# Designing a nanobody against a bacterial TRX domain

The target is a bacterial spermatogenesis-associated protein 20-like TRX domain-containing protein: MKKLALLAFLAINLFAAEVAWNDTYEQAQAKAKKESKPLMVLITSEQCRWCRKFEATTLQDEDVITKLNTKFVSVHVTRDKSNYPKNLTAKMVPMHYFLNGEGKVIYSIPGYWPADDYQSILDDALRKTKK

The starting nanobody, numbered sequentially rather than by an antibody scheme: QVQLQESGGGLVQAGGSLRLSCAASGNIFGIGTAGWYRQAPGKEREFVASIRLSGRTNYADSVKGRFTISRDNAKNTVYLQMNSLKPEDTAVYYCAVIRPGTDGDDRLASYWGQGTQVTVSS

Computed backbone of the complex, before any changes:
Amino acid sequence: MKKLALLAFLAINLFAAEVAWNDTYEQAQAKAKKESKPLMVLITSEQCRWCRKFEATTLQDEDVITKLNTKFVSVHVTRDKSNYPKNLTAKMVPMHYFLNGEGKVIYSIPGYWPADDYQSILDDALRKTKK
Amino acid sequence: QVQLQESGGGLVQAGGSLRLSCAASGNIFGIGTAGWYRQAPGKEREFVASIRLSGRTNYADSVKGRFTISRDNAKNTVYLQMNSLKPEDTAVYYCAVIRPGTDGDDRLASYWGQGTQVTVSS
Repeated sequence: MKKLALLAFLAINLFAAEVAWNDTYEQAQAKAKKESKPLMVLITSEQCRWCRKFEATTLQDEDVITKLNTKFVSVHVTRDKSNYPKNLTAKMVPMHYFLNGEGKVIYSIPGYWPADDYQSILDDALRKTKK
Repeated sequence: QVQLQESGGGLVQAGGSLRLSCAASGNIFGIGTAGWYRQAPGKEREFVASIRLSGRTNYADSVKGRFTISRDNAKNTVYLQMNSLKPEDTAVYYCAVIRPGTDGDDRLASYWGQGTQVTVSS
């Protein structure tokens, strides 16, 4: 009883603490417009060690997850595979785009960022979107 | 696409202070870890200080306690406050931005300014 309940708590907590990705770019853009929130587009590729590191570290940070889930609409797309606007170029991955509700790019930055740096990036994107 | 322009160098007496600025232009969203390096005549370029986007700093031992690096993210500008200057600090000071880890077409890219001369007289 106690051992089974402990495992259930751990599993529930793990699944509850993750980024709320939208399924497609189109869906995310529509939601961002409806909710008047900035859209965060993460562009990765399958053969990208820095993408895997970002996903395994920064995107697991509880404060990053909370900020993304409460202040942004988020979508993850795969370069050269997912359907998303061609003007969101990603010669380097991971690539981070921040758009307003109208789909205009407000802020972009490439690369792997540790959680403390990514918090600063998210705060900058929020500030620029209000302008 | 990032272009870096240093300013604030000049001639100063030992014990004096200077403040260097490094303004980034072009695509301002590309600024990563920023730093200052210096090169004296006949010597290799050496690390002075760095500042991450988060504000975390690192200093060469030779400048700890005398130099302070800072950044203004809204202006995309990095500063180096240099206090208690010594003749040994005489060098061309270069601003650099080092792009974070990526996979893609570009190698790990660093952007460099043209440099600003700092001369500390006895």

All structures and binding effects here are computational predictions, and none comes from an experiment.

## 1. S54N/P100Q

What would you expect if S54N/P100Q were applied to the binder? Expect weaker predicted binding. These replacements put amide side chains in CDR2 and CDR3. Neither this variant nor the parent (the best design so far, here the starting one) can be placed reliably on the target, so contacts cannot explain the drop.

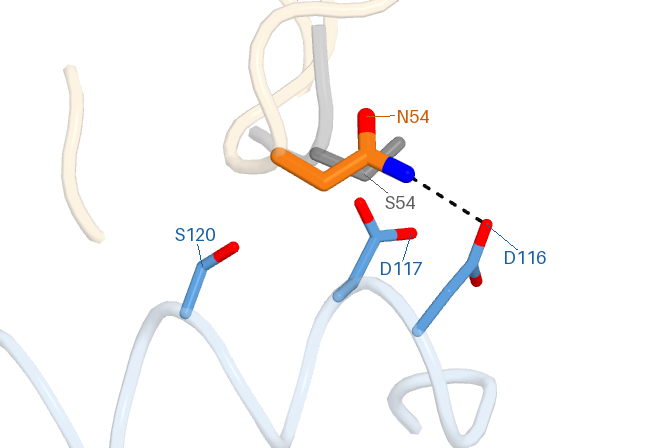
S54N near target D116, D117 and S120, with the old side chain gray, the new one orange and target residues blue. Each close-up shows one of several predicted models, with close polar atoms joined by dashes; the description keeps to bonds found in a majority of the models.

## 2. R52Y/G101F

Does R52Y/G101F move binding up, down or not at all? Down, in the prediction. CDR2 trades a positive charge for an aromatic ring, and CDR3 gains a ring in place of a flexible glycine. The added greasy surface yields no dependable binding position.

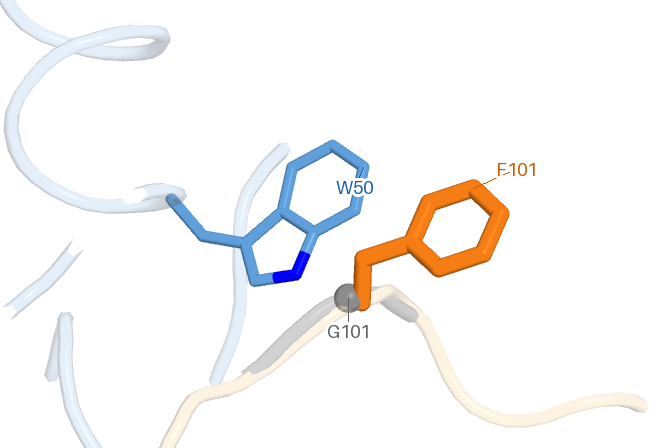
G101F near target W50.

## 3. R52T/L53S

Would you expect R52T/L53S to destabilise the complex? Yes, it is predicted to be less stable. Two neighboring CDR2 residues become small and polar, giving up charge and hydrophobic bulk, and the binder's placement remains uncertain.

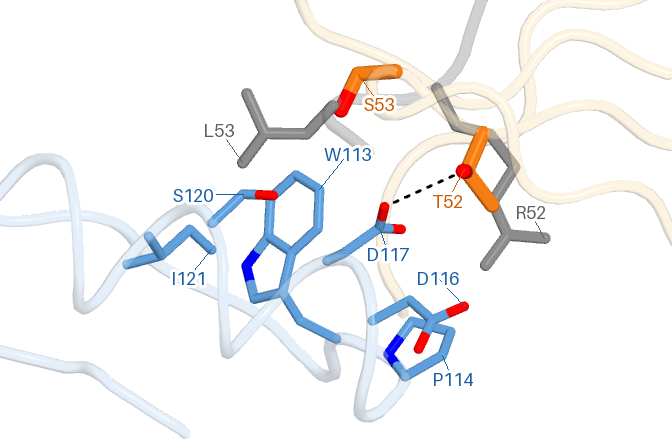
R52T/L53S near target W113, P114, D116 and D117.

## 4. S54T/G101D

Would S54T/G101D make the binder better or worse? Worse, as modelled. Threonine adds a methyl group in CDR2, while aspartate adds negative charge to CDR3. Again, there is no trustworthy interface to interpret.

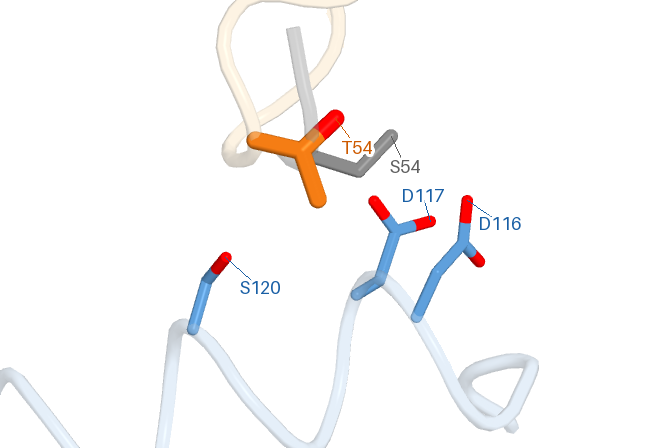
S54T near target D116, D117 and S120.

## 5. S54T/D103W

Does S54T/D103W hold the target more firmly than the parent does? No, less firmly by prediction. The same threonine now accompanies a large aromatic replacement for a CDR3 acid. The variant finds no settled position, and either change could be responsible for the decline.

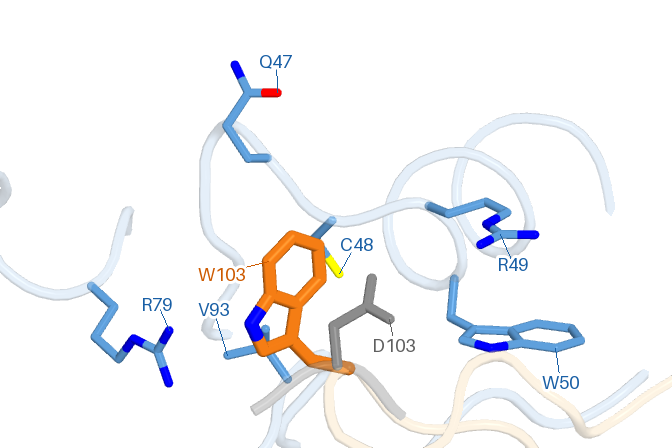
D103W near target C48, R49, W50 and V93.

## 6. R52Q/L53F

What should happen with R52Q/L53F? Expect weaker computed binding. CDR2 loses its charge at 52 and gains a ring at 53, with no reliable placement. Every variant so far that removes binder R52 has fallen behind, though always with a second replacement, so the starting design remains the parent.

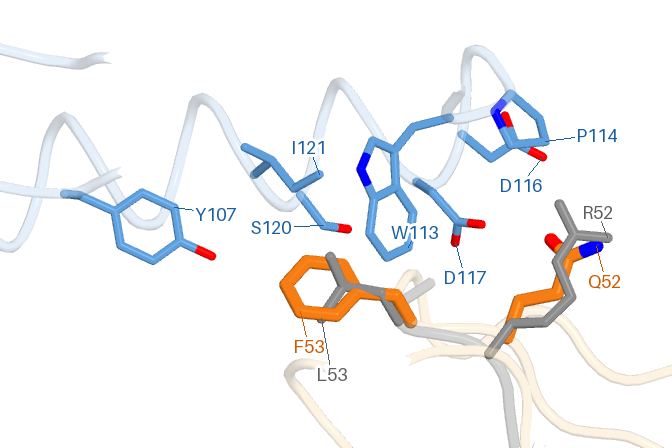
R52Q/L53F near target Y107, W113, D116 and D117.

## 7. D103E/L108R

Is binding up, down or flat with D103E/L108R? Sharply up in the prediction, and this variant becomes the parent. The binder now takes a well-defined position. Its E103, in CDR3, forms a salt bridge with target R49, rests against target C48 and W50, and makes a backbone-to-backbone hydrogen bond with target V93.

Glutamate is one carbon longer than aspartate, which may let the same charge reach the arginine while the backbone stays paired. Binder R108 has no lasting target contact, but it could influence the loop's shape, so the gain belongs to the pair.

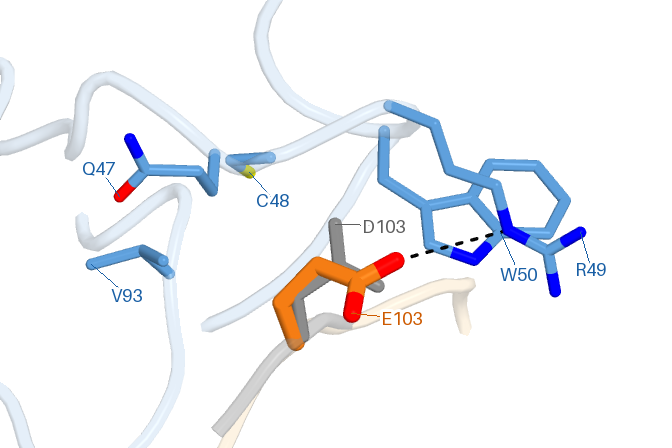
D103E near target C48, R49, W50 and V93.

## 8. L53M/S54T

Is L53M/S54T likely to destabilise the complex? Yes, severely, according to the prediction. In the parent's CDR2, L53 lies against target W113, D117 and I121, while S54 hydrogen-bonds to target D116 and D117. Both binder residues also bond to D117 through the backbone.

The variant loses its defined position. Methionine is more flexible than leucine and threonine bulkier than serine, so either might disturb a close fit against this target helix.

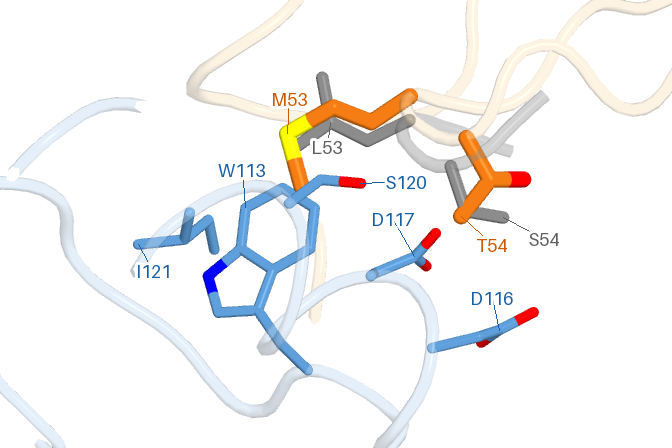
L53M/S54T near target W113, D116, D117 and I121.

## 9. I31V/S54G

Would I31V/S54G improve binding or worsen it? It is predicted to worsen it greatly, leaving no reliable placement. Binder I31, in CDR1, only grazes target W113 in the parent, whereas S54 bonds to the two target aspartates. Glycine removes the serine hydroxyl and loosens the backbone, making it the likelier cause, although the shorter valine is not tested alone.

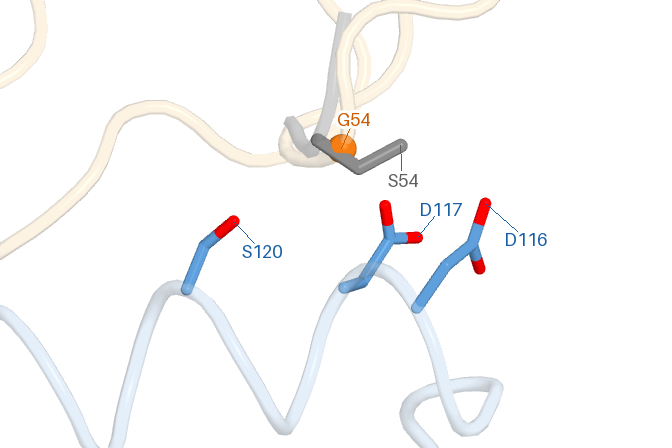
S54G near target D116, D117 and S120.

## 10. L53Y/T102V

Is the target held more firmly with L53Y/T102V? Yes, predicted binding improves, and both replacements are carried forward. Binder Y53 keeps leucine's packing against target W113, D117 and I121, adds S120, and hydrogen-bonds to target Y107 and D124. Tyrosine seems suited to this site because its ring covers a hydrophobic patch while its hydroxyl reaches polar groups beyond.

In CDR3, V102 keeps threonine's contact with target M92 but loses P110. Binder E103 gains a hydrogen bond to target S45, a salt bridge with R79 and packing on V93. Meanwhile, binder R52 leaves target P114, and the bonds to D117 from the backbone at 53 and the S54 side chain lapse. Tyrosine offers the more visible explanation, but valine may contribute.

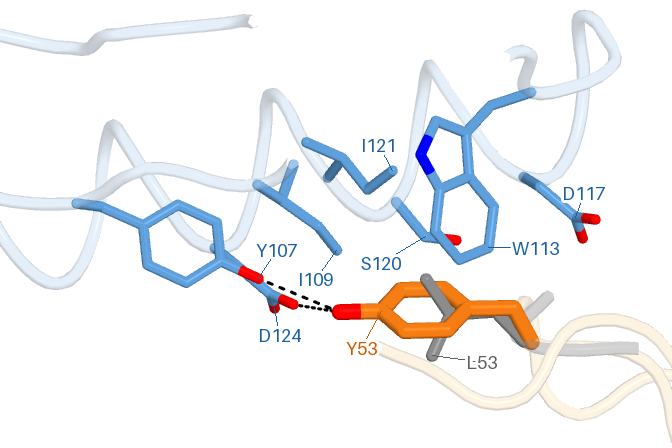
L53Y near target Y107, W113, I121 and D124.

## 11. G32E/D105M

What would you expect from G32E/D105M? Expect roughly unchanged predicted binding, so the parent stays. In CDR1, E32 packs against target W113, which glycine only brushes. In CDR3, M105 keeps aspartate's backbone hydrogen bond to target W50 but loses its packing there. Binder S54 regains its side-chain bond to target D117. These gains and losses may cancel, or may simply matter little.

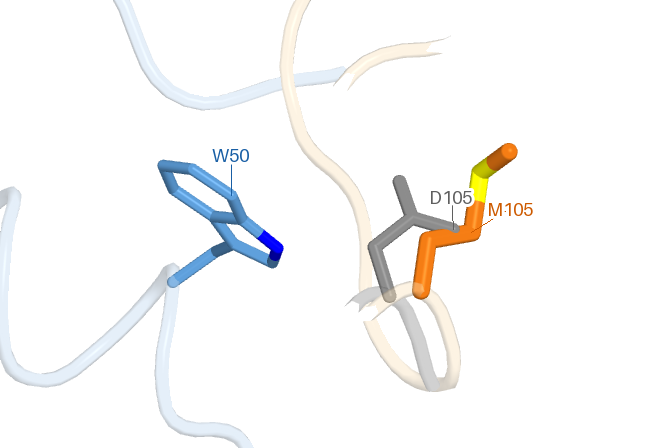
D105M near target W50.

## 12. G30K/V102P

Which way does G30K/V102P move binding? Steeply down in the model, with no dependable placement left. In the parent, G30 in CDR1 skims target W113 and V102 rests on target M92. Lysine adds bulk and charge where there was no side chain, and proline constrains the backbone right beside binder E103. Either could misalign a loop.

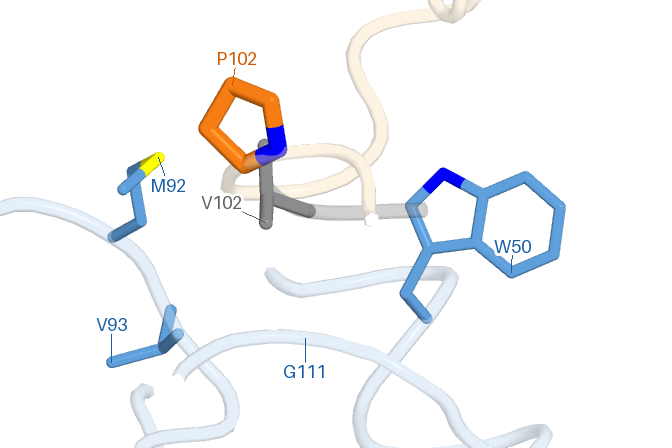
V102P near target W50, M92, V93 and G111.

## 13. G32A/G101P

Would you expect G32A/G101P to destabilise the complex? No, it is predicted to stabilise it, and this variant becomes the parent. Binder P101 preserves glycine's backbone-to-backbone hydrogen bond with target Y112 and adds packing against the target's W50 and Y112. Proline often sits well against aromatic rings, and its rigidity may hold CDR3 in a useful shape. Binder A32, like glycine, makes only glancing contact with target W113, though a contribution from it cannot be excluded.

Elsewhere, binder S54 recovers its side-chain bond to target D117, and V102 reaches target P110. Binder E103 loses its links to target S45 and R79, and D105 its backbone bond to target W50, which suggests those contacts are dispensable.

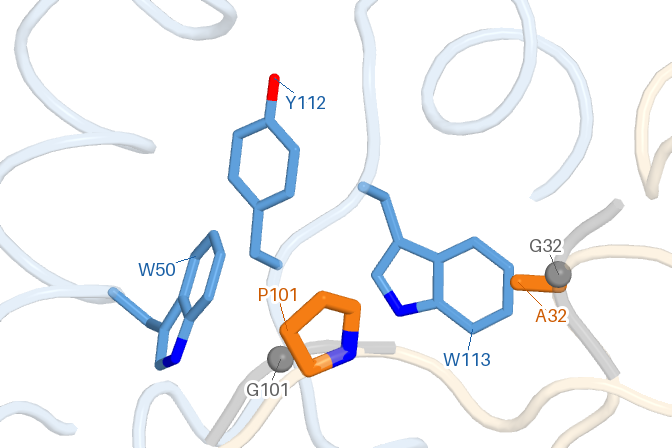
G32A/G101P near target W50, Y112 and W113.

## 14. R52H/V102T

Would R52H/V102T leave the binder better or worse off? Far worse, as predicted, and its position becomes uncertain. The parent's R52 forms salt bridges with target D116 and D117, while V102 packs against target M92 and P110. Histidine is shorter than arginine and mostly uncharged, a poor match for paired acids. Since an earlier parent docks with threonine at 102, losing arginine is the more plausible cause, though the surrounding sequence has changed since then.

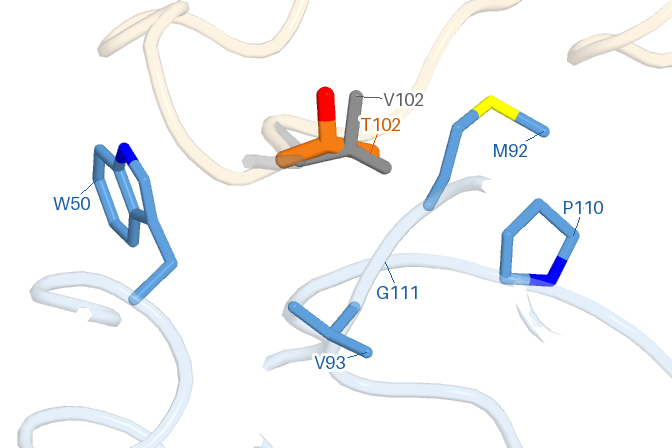
V102T near target W50, M92, V93 and P110.

## 15. P100W/E103L

Does P100W/E103L grip the target more firmly than the parent? No, the predicted grip is much weaker, with no reliable placement. Binder P100 sits against target G111 and W113, where tryptophan may be too bulky. Binder E103 pairs with target R49 while contacting C48 and V93, and leucine cannot supply that salt bridge. Both changes alter established CDR3 contacts, so their effects cannot be separated.

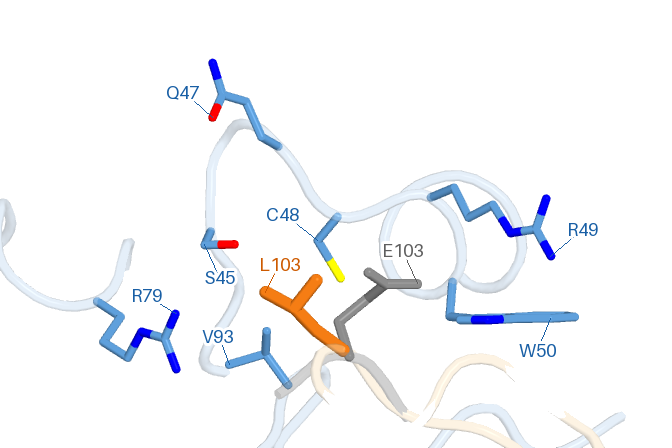
E103L near target C48, R49, R79 and V93.

## 16. F29G/G104R

What is likely to follow from F29G/G104R? Expect about the same computed binding, and the parent is kept. In CDR1, F29 packs against target M92 and P110, whereas glycine only brushes I109 and P110. In CDR3, G104 lightly touches target K91 and M92, whereas arginine lies against Q47 and R49.

Binder E103 gives up target C48 but gains backbone bonds with R49 and W50 and a salt bridge with R79. Binder V102 loses target P110, and D105 loses M92. New CDR3 contacts may offset the missing ring, so this tie does not show that F29 is unimportant.

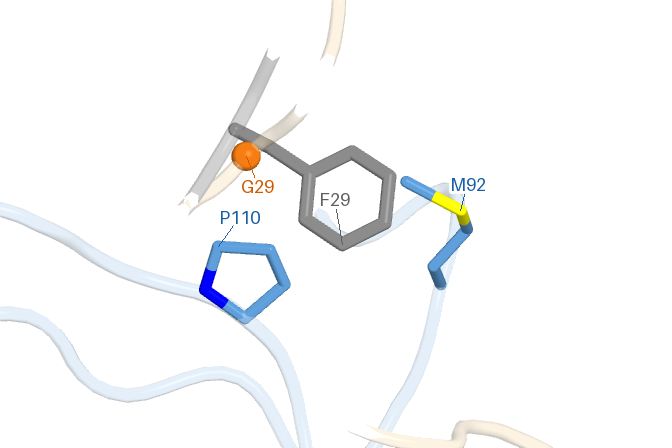
F29G near target M92 and P110.

## 17. F29Y/R107P

Does F29Y/R107P send binding up, down or nowhere? Down, by prediction, so neither replacement is kept. Binder Y29 packs against target M92 and P110 just as phenylalanine does, and neither arginine nor proline at binder position 107 holds a steady target contact. Binder E103 regains target S45 and R79, while D105 trades packing on target M92 for a backbone bond to W50.

These contacts do not readily explain the decline. Proline may strain CDR3, or the added hydroxyl may sit poorly on a hydrophobic patch.

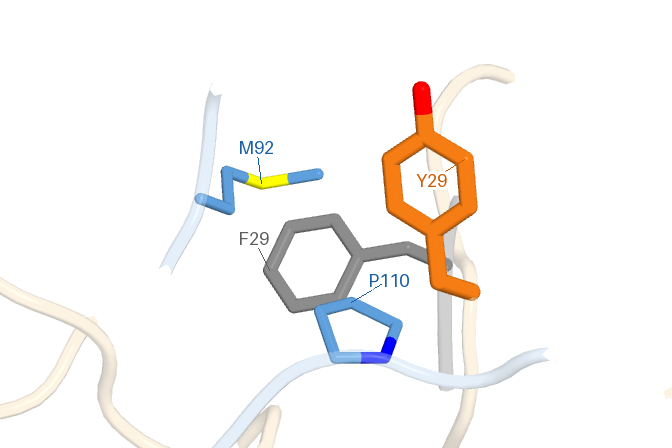
F29Y near target M92 and P110.

## What the predictions favor

The best design comes from variant 13. It carries G32A/L53Y/G101P/T102V/D103E/L108R, has a confidently modelled interface, and is predicted to bind far better than the starting nanobody.

Its sequence is: QVQLQESGGGLVQAGGSLRLSCAASGNIFGIATAGWYRQAPGKEREFVASIRYSGRTNYADSVKGRFTISRDNAKNTVYLQMNSLKPEDTAVYYCAVIRPPVEGDDRRASYWGQGTQVTVSS

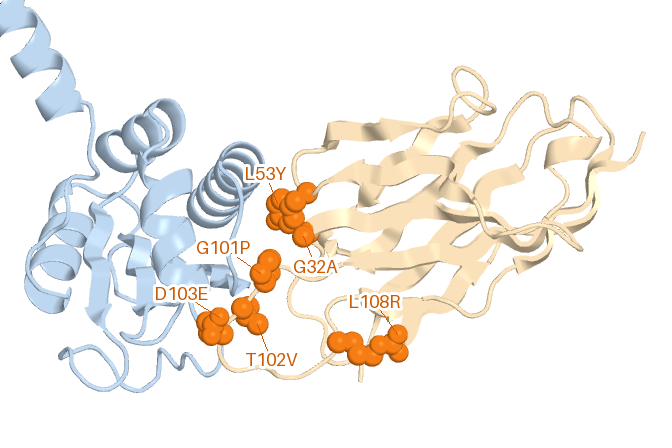
The whole final complex, with the target pale blue, the binder pale orange and side chains that differ from the start as orange spheres.

In CDR2, the predictions favor positive charge and a small hydrogen-bond donor facing target D116 and D117. Binder R52 pairs with both acids, R56 pairs with D116, and S54 hydrogen-bonds to D117. Tyrosine suits binder position 53, covering target W113 and I121 while bonding to Y107 and D124.

In CDR3, they favor compact nonpolar residues followed by a long acid. Binder P100 meets target G111 and W113, P101 meets W50 and Y112, and V102 meets M92 and P110, a patch shared with F29 from CDR1. Binder E103 supplies the salt bridge to target R49, and backbone bonds from binder 101 and 103 to target Y112 and V93 secure the loop.

The changes to avoid are removing the charge at binder 52 or 103, replacing S54 or P100, and putting proline at 102 or 107. Each comes paired with another replacement, so these are inferences. Extra contacts alone are also a poor guide, since several variants gain them with no predicted benefit.